# Shaping a minibinder against a Rhodococcus STAS domain

A tryptophan sits on one of the target's helices, in a site that mixes hydrophobic side chains with charged ones. The target is a STAS domain-containing protein from Rhodococcus, and the binder is a 68-residue minibinder that meets it with two helices.

Target sequence: MKTVLGARPTRRAPAEKPALFSWAVEPEHGRLSVDSAPAADGILVVRISGDIDVTTLPSFGSHLEEAIDERLPFVLDLTDVQFFCASALPVLEIMSARAHRLAVPWAVTGNNALRRPLTAMNMAAAIPFCTDLEDAFRLVAGGMRQGGRSA

Starting binder: SEEERRRKDEAIAQLEELYDRSWPRIEKLSLARQEAVRARIREAAFRTAAQGADGVDEDIREIREMIR

Predicted starting complex, target first:
Amino acid sequence: MKTVLGARPTRRAPAEKPALFSWAVEPEHGRLSVDSAPAADGILVVRISGDIDVTTLPSFGSHLEEAIDERLPFVLDLTDVQFFCASALPVLEIMSARAHRLAVPWAVTGNNALRRPLTAMNMAAAIPFCTDLEDAFRLVAGGMRQGGRSA
Amino acid sequence: SEEERRRKDEAIAQLEELYDRSWPRIEKLSLARQEAVRARIREAAFRTAAQGADGVDEDIREIREMIR
Repeated sequence: MKTVLGARPTRRAPAEKPALFSWAVEPEHGRLSVDSAPAADGILVVRISGDIDVTTLPSFGSHLEEAIDERLPFVLDLTDVQFFCASALPVLEIMSARAHRLAVPWAVTGNNALRRPLTAMNMAAAIPFCTDLEDAFRLVAGGMRQGGRSA
Repeated sequence: SEEERRRKDEAIAQLEELYDRSWPRIEKLSLARQEAVRARIREAAFRTAAQGADGVDEDIREIREMIR
């Protein structure tokens, strides 16, 4: 085993607080295709394509965290996701708790790849899941009204 | 149940708040120890999400010891 002593990586990067769920380790992970665009009424649509599995899980978590931290109402559109591993469900629950804490209205739309794991793990009440995009927009819009006035 | 969900959400929020409030102390640790603290908090959050809020007080105690 070679030891690389010539590299001096001991100097740490600038001191901004790293996100708790950013995968700060530089792992070899697969990629997801992610597109974020504004839609009606100030609601963002964050569309993800690709398989959500153990190799893409860090990318999924990072993008969802970023969307919530923008503090804008949004729909997470997973209708093009063909595979959603059960190991990704805790990420949704953790981020749902954060969205609730930050008063960010959101919903997720998808297909059987997400609905089946949600049902099997009894998580349907914890995740604002909708079967189509129009229902997701209605749910998010309803959450904006419940939030009342902006501060 | 809805009560179990609320306890999970509260526990996860406690873990996130712990990280945010402790950052001034965490920032002073070596980079390796900073990552160890983040990893332990993430582990507690994932366990809580998957298994419930029982045990989160012990998780928090362990994390605080890592920051001391």

All structures and changes in binding described here come from prediction, not from measurement. Each round mutates the best design so far, called the incumbent, and is judged against it.

## Round 1: K8R

Problem: Lys8, on the binder's first helix, forms a salt bridge with target Glu93. Can arginine do the same job?

Solution: Predicted affinity falls sharply, and the starting design stays. The mutant has no reliable modelled pose, so contacts cannot explain why keeping the charge is not enough.

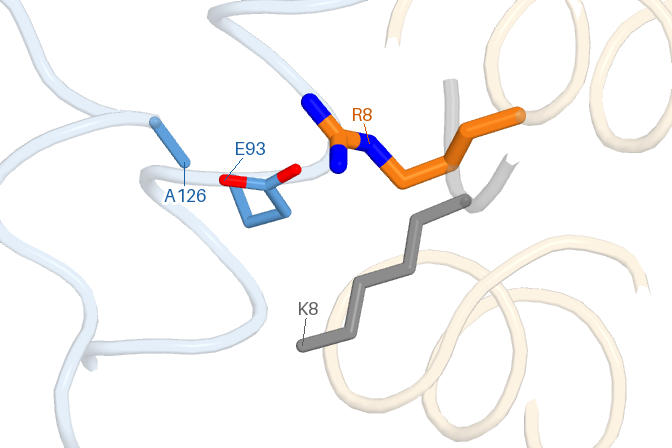
K8R near target Glu93 and Ala126, with the old side chain gray, the new one orange and target residues blue. The close-ups each come from a single predicted structure, whose polar contacts are dashed; the text goes by what most predictions agree on, which may be fewer bonds.

## Round 2: I12F

Problem: Binder Ile12, on the first helix, rests against target Ile94. What does an aromatic ring do here?

Solution: It brings a large predicted gain and is carried forward. Phe12 keeps the contact with Ile94 and also reaches target Glu93 and Ala97, probably burying more of that helix's surface.

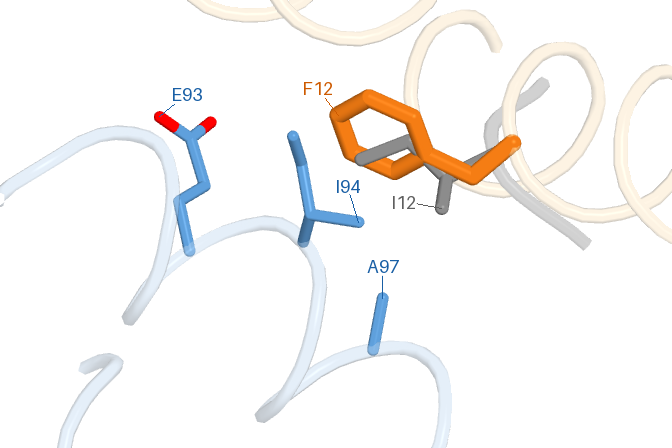
I12F beside target Glu93, Ile94 and Ala97.

## Round 3: A13G

Problem: Next door, binder Ala13 only grazes target Arg101. Does its methyl group matter?

Solution: The design ranks about the same, and alanine stays. Glycine grazes Arg101 too, suggesting that the methyl contributes little.

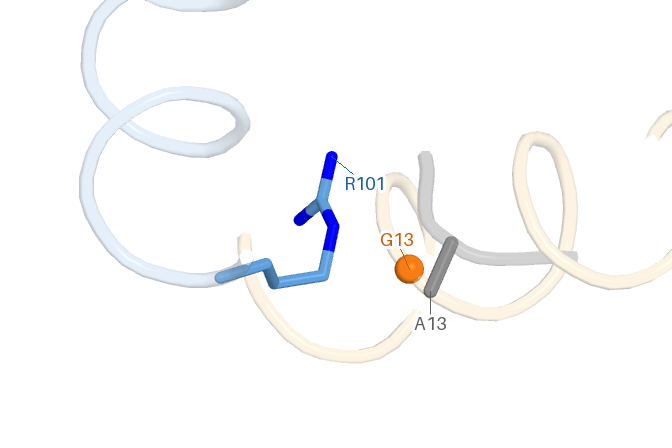
A13G near target Arg101.

## Round 4: A49R

Problem: Ala49, on the binder's second helix, lies against target Pro90. How does a long, positive side chain fare there?

Solution: The mutation is predicted to impair binding severely and is dropped. No dependable pose emerges; arginine may simply be too big for the space.

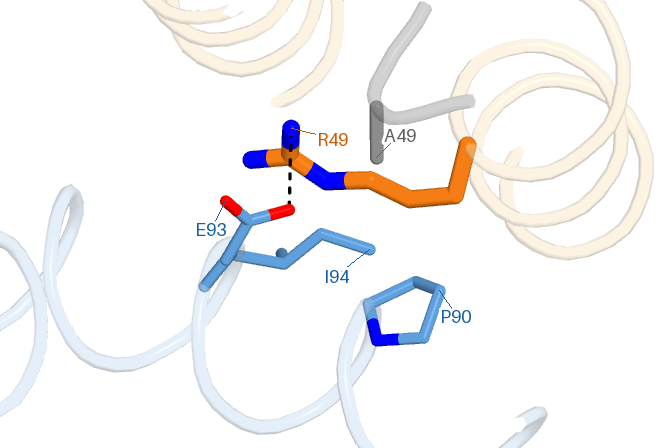
A49R near target Pro90, Glu93 and Ile94.

## Round 5: K8R

Problem: Binder Lys8 still pairs with target Glu93. What does arginine do now that Phe12 is present?

Solution: It ranks worse, so lysine remains. Arg8 makes the salt bridge, and binder Ala13 settles against target Arg101. However, binder Arg5 loses its own bridge to Glu93, binder Asp9 comes near that like charge, and Phe12 leaves target Ala97. The broader arginine tip seems to unsettle its neighbors.

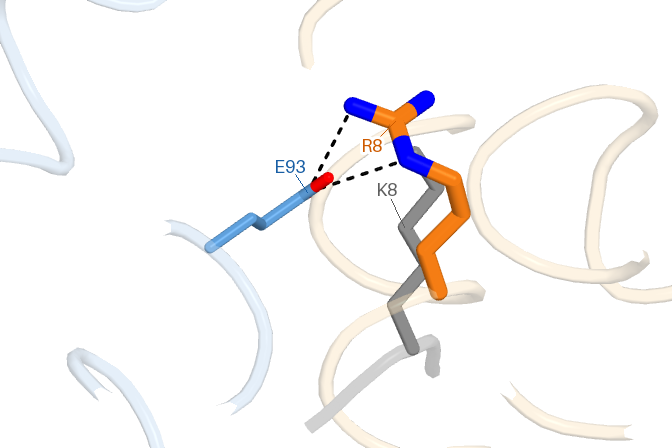
K8R beside target Glu93.

## Round 6: A49G

Problem: What happens if binder Ala49, in contact with target Pro90, loses its side chain?

Solution: A large predicted loss follows, and alanine is kept. Gly49 merely brushes target Glu93, and binder Arg5's bridge to that residue disappears. The methyl probably fills a small space against Pro90, and glycine may also loosen the helix.

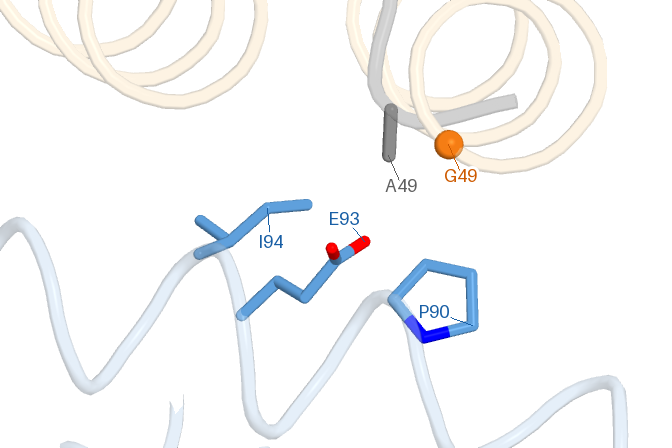
A49G near target Pro90, Glu93 and Ile94.

## Round 7: K8G

Problem: Can glycine replace binder Lys8, the partner of target Glu93?

Solution: Predicted affinity falls steeply, and the incumbent holds. Gly8 makes no lasting contact with the target, and binder Arg5 also lets go of Glu93. Taken with the arginine results, this suggests that both the charge and the shape of lysine matter.

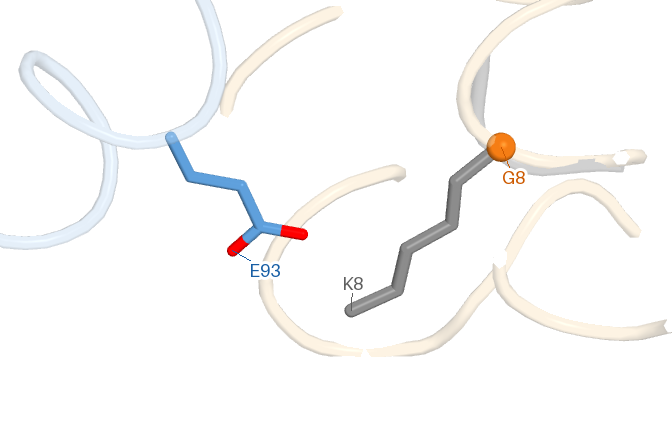
K8G near target Glu93.

## Round 8: A45V

Problem: Binder Ala45, on the second helix, touches target Ile94. What is the effect of valine?

Solution: It is predicted to diminish binding and is set aside. Val45 touches Ile94 but finds no new partner. Branching next to the backbone may add bulk without reach, and it tends to suit helices poorly.

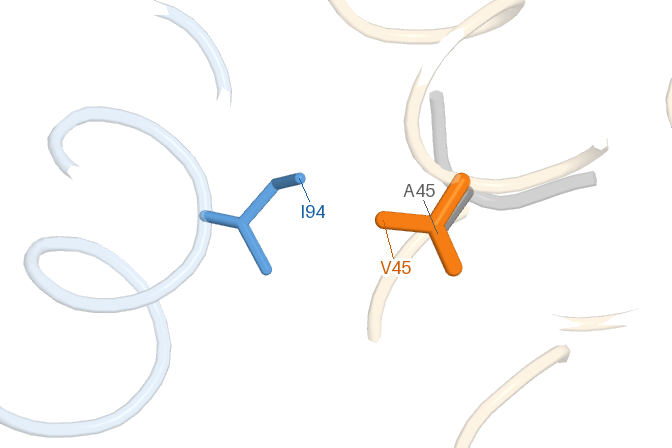
A45V beside target Ile94.

## Round 9: W23E

Problem: The binder's Trp23, on the first helix, lies along target loop residues Lys17 and Pro18 and hydrogen-bonds to the backbone of target Ala15. How does glutamate compare, with a lysine nearby?

Solution: The design ranks far worse, so tryptophan stays. Glu23 holds no stable contact. Binder Tyr19 also loses its packing on Lys17 and its hydrogen bond to Pro18, and binder Arg5 loses target Glu93. The broad ring probably steadies the loop in a way that a charge cannot.

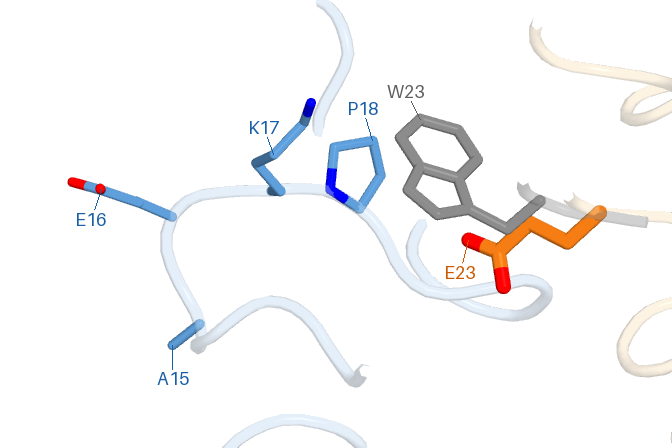
W23E near target Ala15, Glu16, Lys17 and Pro18.

## Round 10: F12L

Problem: Binder Phe12 spans target Glu93, Ile94 and Ala97. Can leucine take its place?

Solution: The result is a predicted loss, and Phe12 is retained. Leu12 reaches Ile94 and Ala97 but not Glu93, whose bridge to binder Arg5 also goes. The smaller side chain appears to cover too little of the patch.

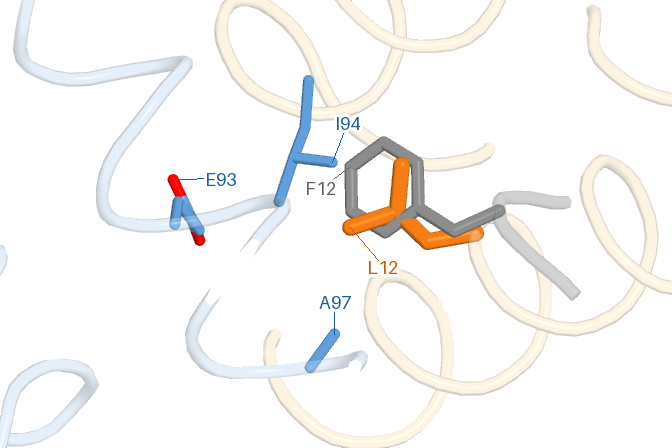
F12L beside target Glu93, Ile94 and Ala97.

## Round 11: A45L

Problem: How does leucine behave in place of binder Ala45, against target Ile94?

Solution: Predicted affinity rises strongly, making this the incumbent. Leu45 contacts both Phe21 and Ile94 of the target, while binder Phe46 gives up Ile94. Leucine branches farther out than valine and favors helices, which may let it fill this hydrophobic space without strain.

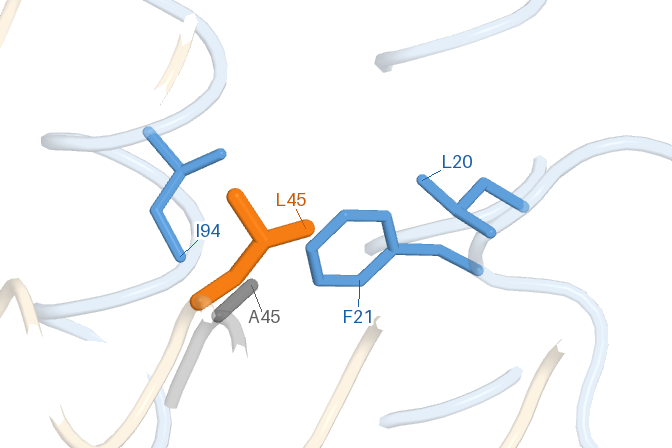
A45L near target Leu20, Phe21 and Ile94.

## Round 12: A13V

Problem: Binder Ala13 now rests on target Arg101. What does a larger hydrophobic group change?

Solution: Valine ranks worse and is not adopted. It touches the same Arg101, so the contacts offer no explanation; its poor fit to helices is one possibility.

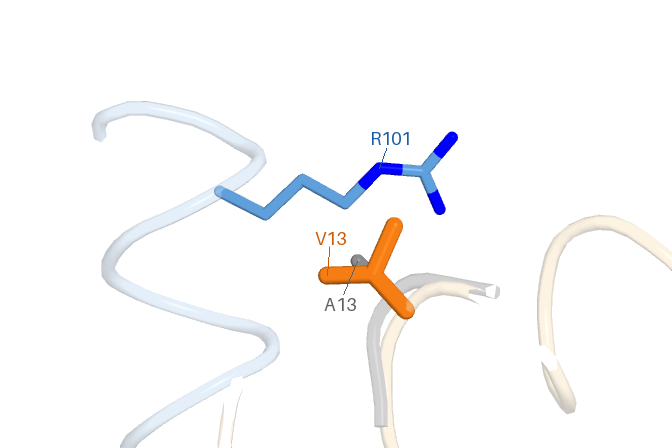
A13V beside target Arg101.

## Round 13: F12L

Problem: With Leu45 in place, binder Phe12 still covers target Glu93, Ile94 and Ala97. What does leucine do in this setting?

Solution: Predicted affinity falls a long way, and phenylalanine stays. Leu12 again misses Glu93. Binder Asp20 gains a salt bridge with target Arg101 and binder Phe46 meets target Leu57, but these apparently cannot make up for the ring.

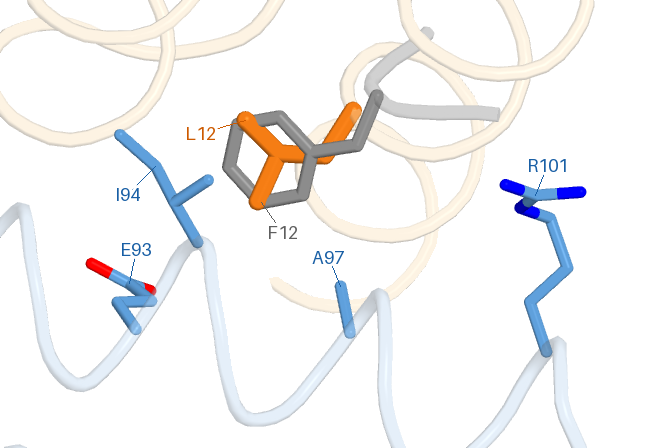
F12L near target Glu93, Ile94, Ala97 and Arg101.

## Round 14: R38A/F46I

Problem: On the binder's second helix, Arg38 contacts target Pro18 and Leu20, while Phe46 contacts target Phe21, Pro90 and Val91. What follows when both shrink?

Solution: The pair is predicted to improve binding, and both mutations are carried forward. Ala38 rests on the target's Trp23, while Ile46 only skims target Phe21, Pro90 and Ile94. The target's Trp23 leaves binder Arg42, gains a hydrogen bond with binder Tyr19 and meets the binder's own Trp23. Binder Asp20 also packs against target Lys17. Removing bulk may let the target's tryptophan settle between the binder's helices, though neither mutation can be credited alone.

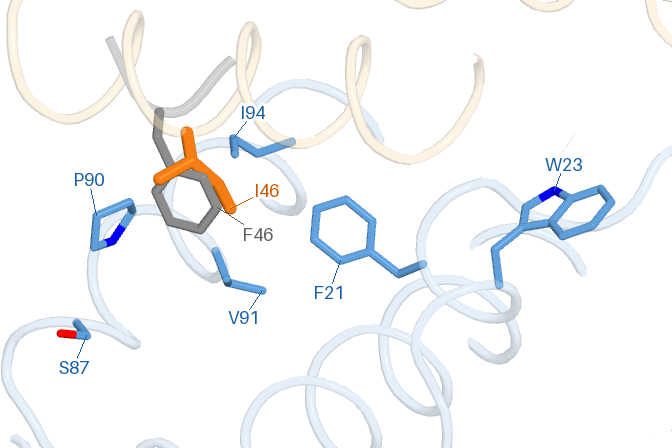
F46I, made together with R38A, near target Phe21, Trp23, Pro90, Val91 and Ile94.

## Round 15: Y19I

Problem: Binder Tyr19, on the first helix, packs against target Lys17 and Leu20 and hydrogen-bonds to target Trp23 and the backbone of Pro18. Can isoleucine serve here?

Solution: It is predicted to diminish binding greatly, so tyrosine remains. The pose shifts, leaving Ile19 touching only target Trp23. Binder Gln34 and Glu35 lose that tryptophan, and binder Ile41 loses target Leu20. Tyrosine's ring and hydroxyl probably hold this region in register.

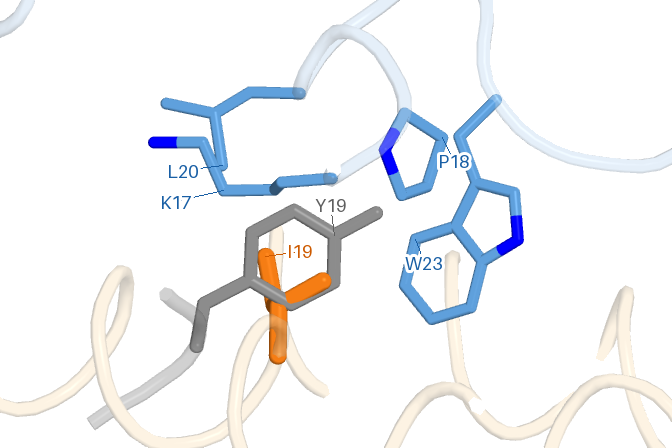
Y19I near target Lys17, Pro18, Leu20 and Trp23.

## Round 16: E35A

Problem: Binder Glu35, on the second helix, lies against target Trp23. What if it is trimmed to alanine?

Solution: Predicted affinity is essentially unchanged, and the incumbent stands. Ala35 still touches the tryptophan, so the acidic group seems dispensable.

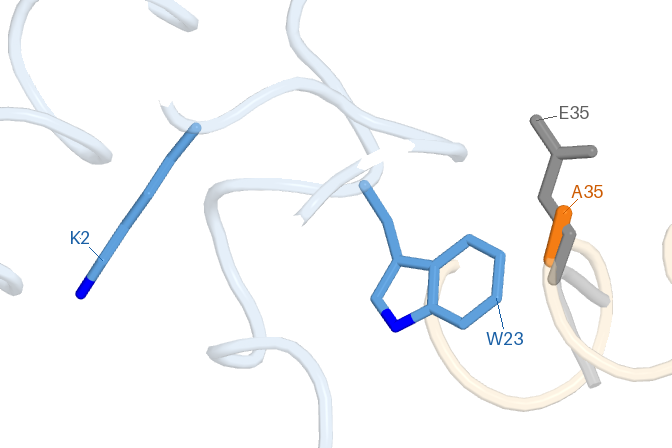
E35A near target Lys2 and Trp23.

## Round 17: E35R

Problem: What if binder Glu35, beside target Trp23, has its charge reversed?

Solution: The design ranks level with the incumbent, which keeps glutamate. Arg35 makes the same contact, suggesting that it depends little on charge or length.

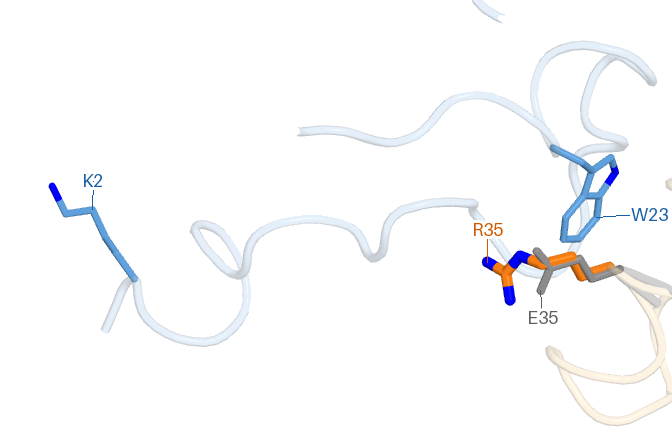
E35R near target Lys2 and Trp23.

## Round 18: A13S/A49E

Problem: Binder Ala13 touches target Arg101, and binder Ala49 touches target Pro90 and Ile94. How do polar replacements fare?

Solution: Together they bring a large predicted loss and are discarded. Ser13 keeps its contact with Arg101. Glu49 lies against Pro90 and the like-charged target Glu93, while binder Phe12 loses Glu93. Repulsion is a plausible cause, but the two mutations are not tested separately.

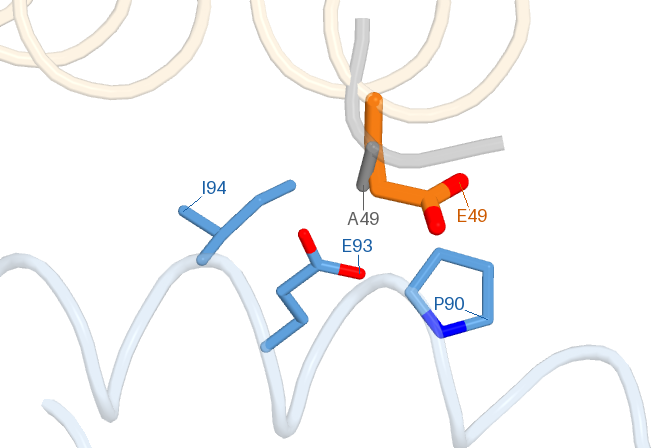
A49E, made together with A13S, near target Pro90, Glu93 and Ile94.

## The resulting design

The best design comes from round 14 and carries I12F/R38A/A45L/F46I. It ranks far better than the start, and its interface is predicted with confidence.

Final binder: SEEERRRKDEAFAQLEELYDRSWPRIEKLSLARQEAVAARIREALIRTAAQGADGVDEDIREIREMIR

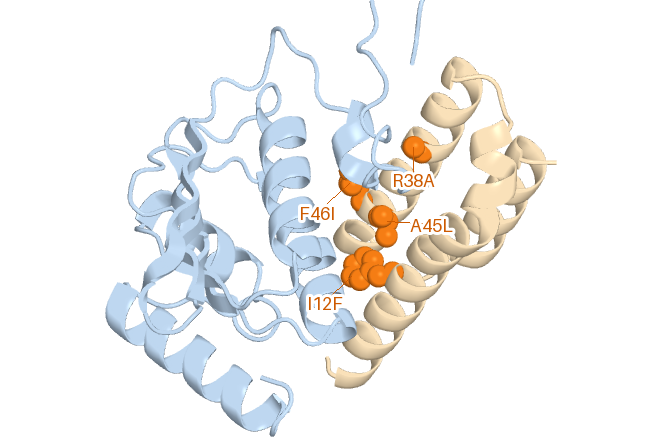
The final complex, with the target pale blue, the binder pale orange and side chains that differ from the start as orange spheres.

## What this target wants

Along the target helix bearing Pro90, Glu93, Ile94 and Ala97, the predictions favor closely fitted side chains. Binder position 12 prefers an aromatic ring, 45 prefers leucine, and 49 prefers alanine. Lysine at 8 pairs with Glu93 and ranks better than arginine or glycine.

Around target Lys17, Pro18, Leu20 and Trp23, they favor the binder's Tyr19 and Trp23, which combine broad rings with hydrogen bonding. The smaller Ala38 and Ile46 are favored as a pair, and position 35 tolerates either charge or none.

The final model also holds salt bridges from binder Glu16 to target Arg98 and Arg101, binder Asp20 to target Lys17, and binder Glu27 to target Arg12. Binder Ile41 and Arg42 contact target Leu20. None of these binder positions is mutated, so their importance is untested.

The predictions argue against valine at 13 or 45, against the non-aromatic replacements tried at 12, 19 and 23, and against glycine or a long charged side chain at 49.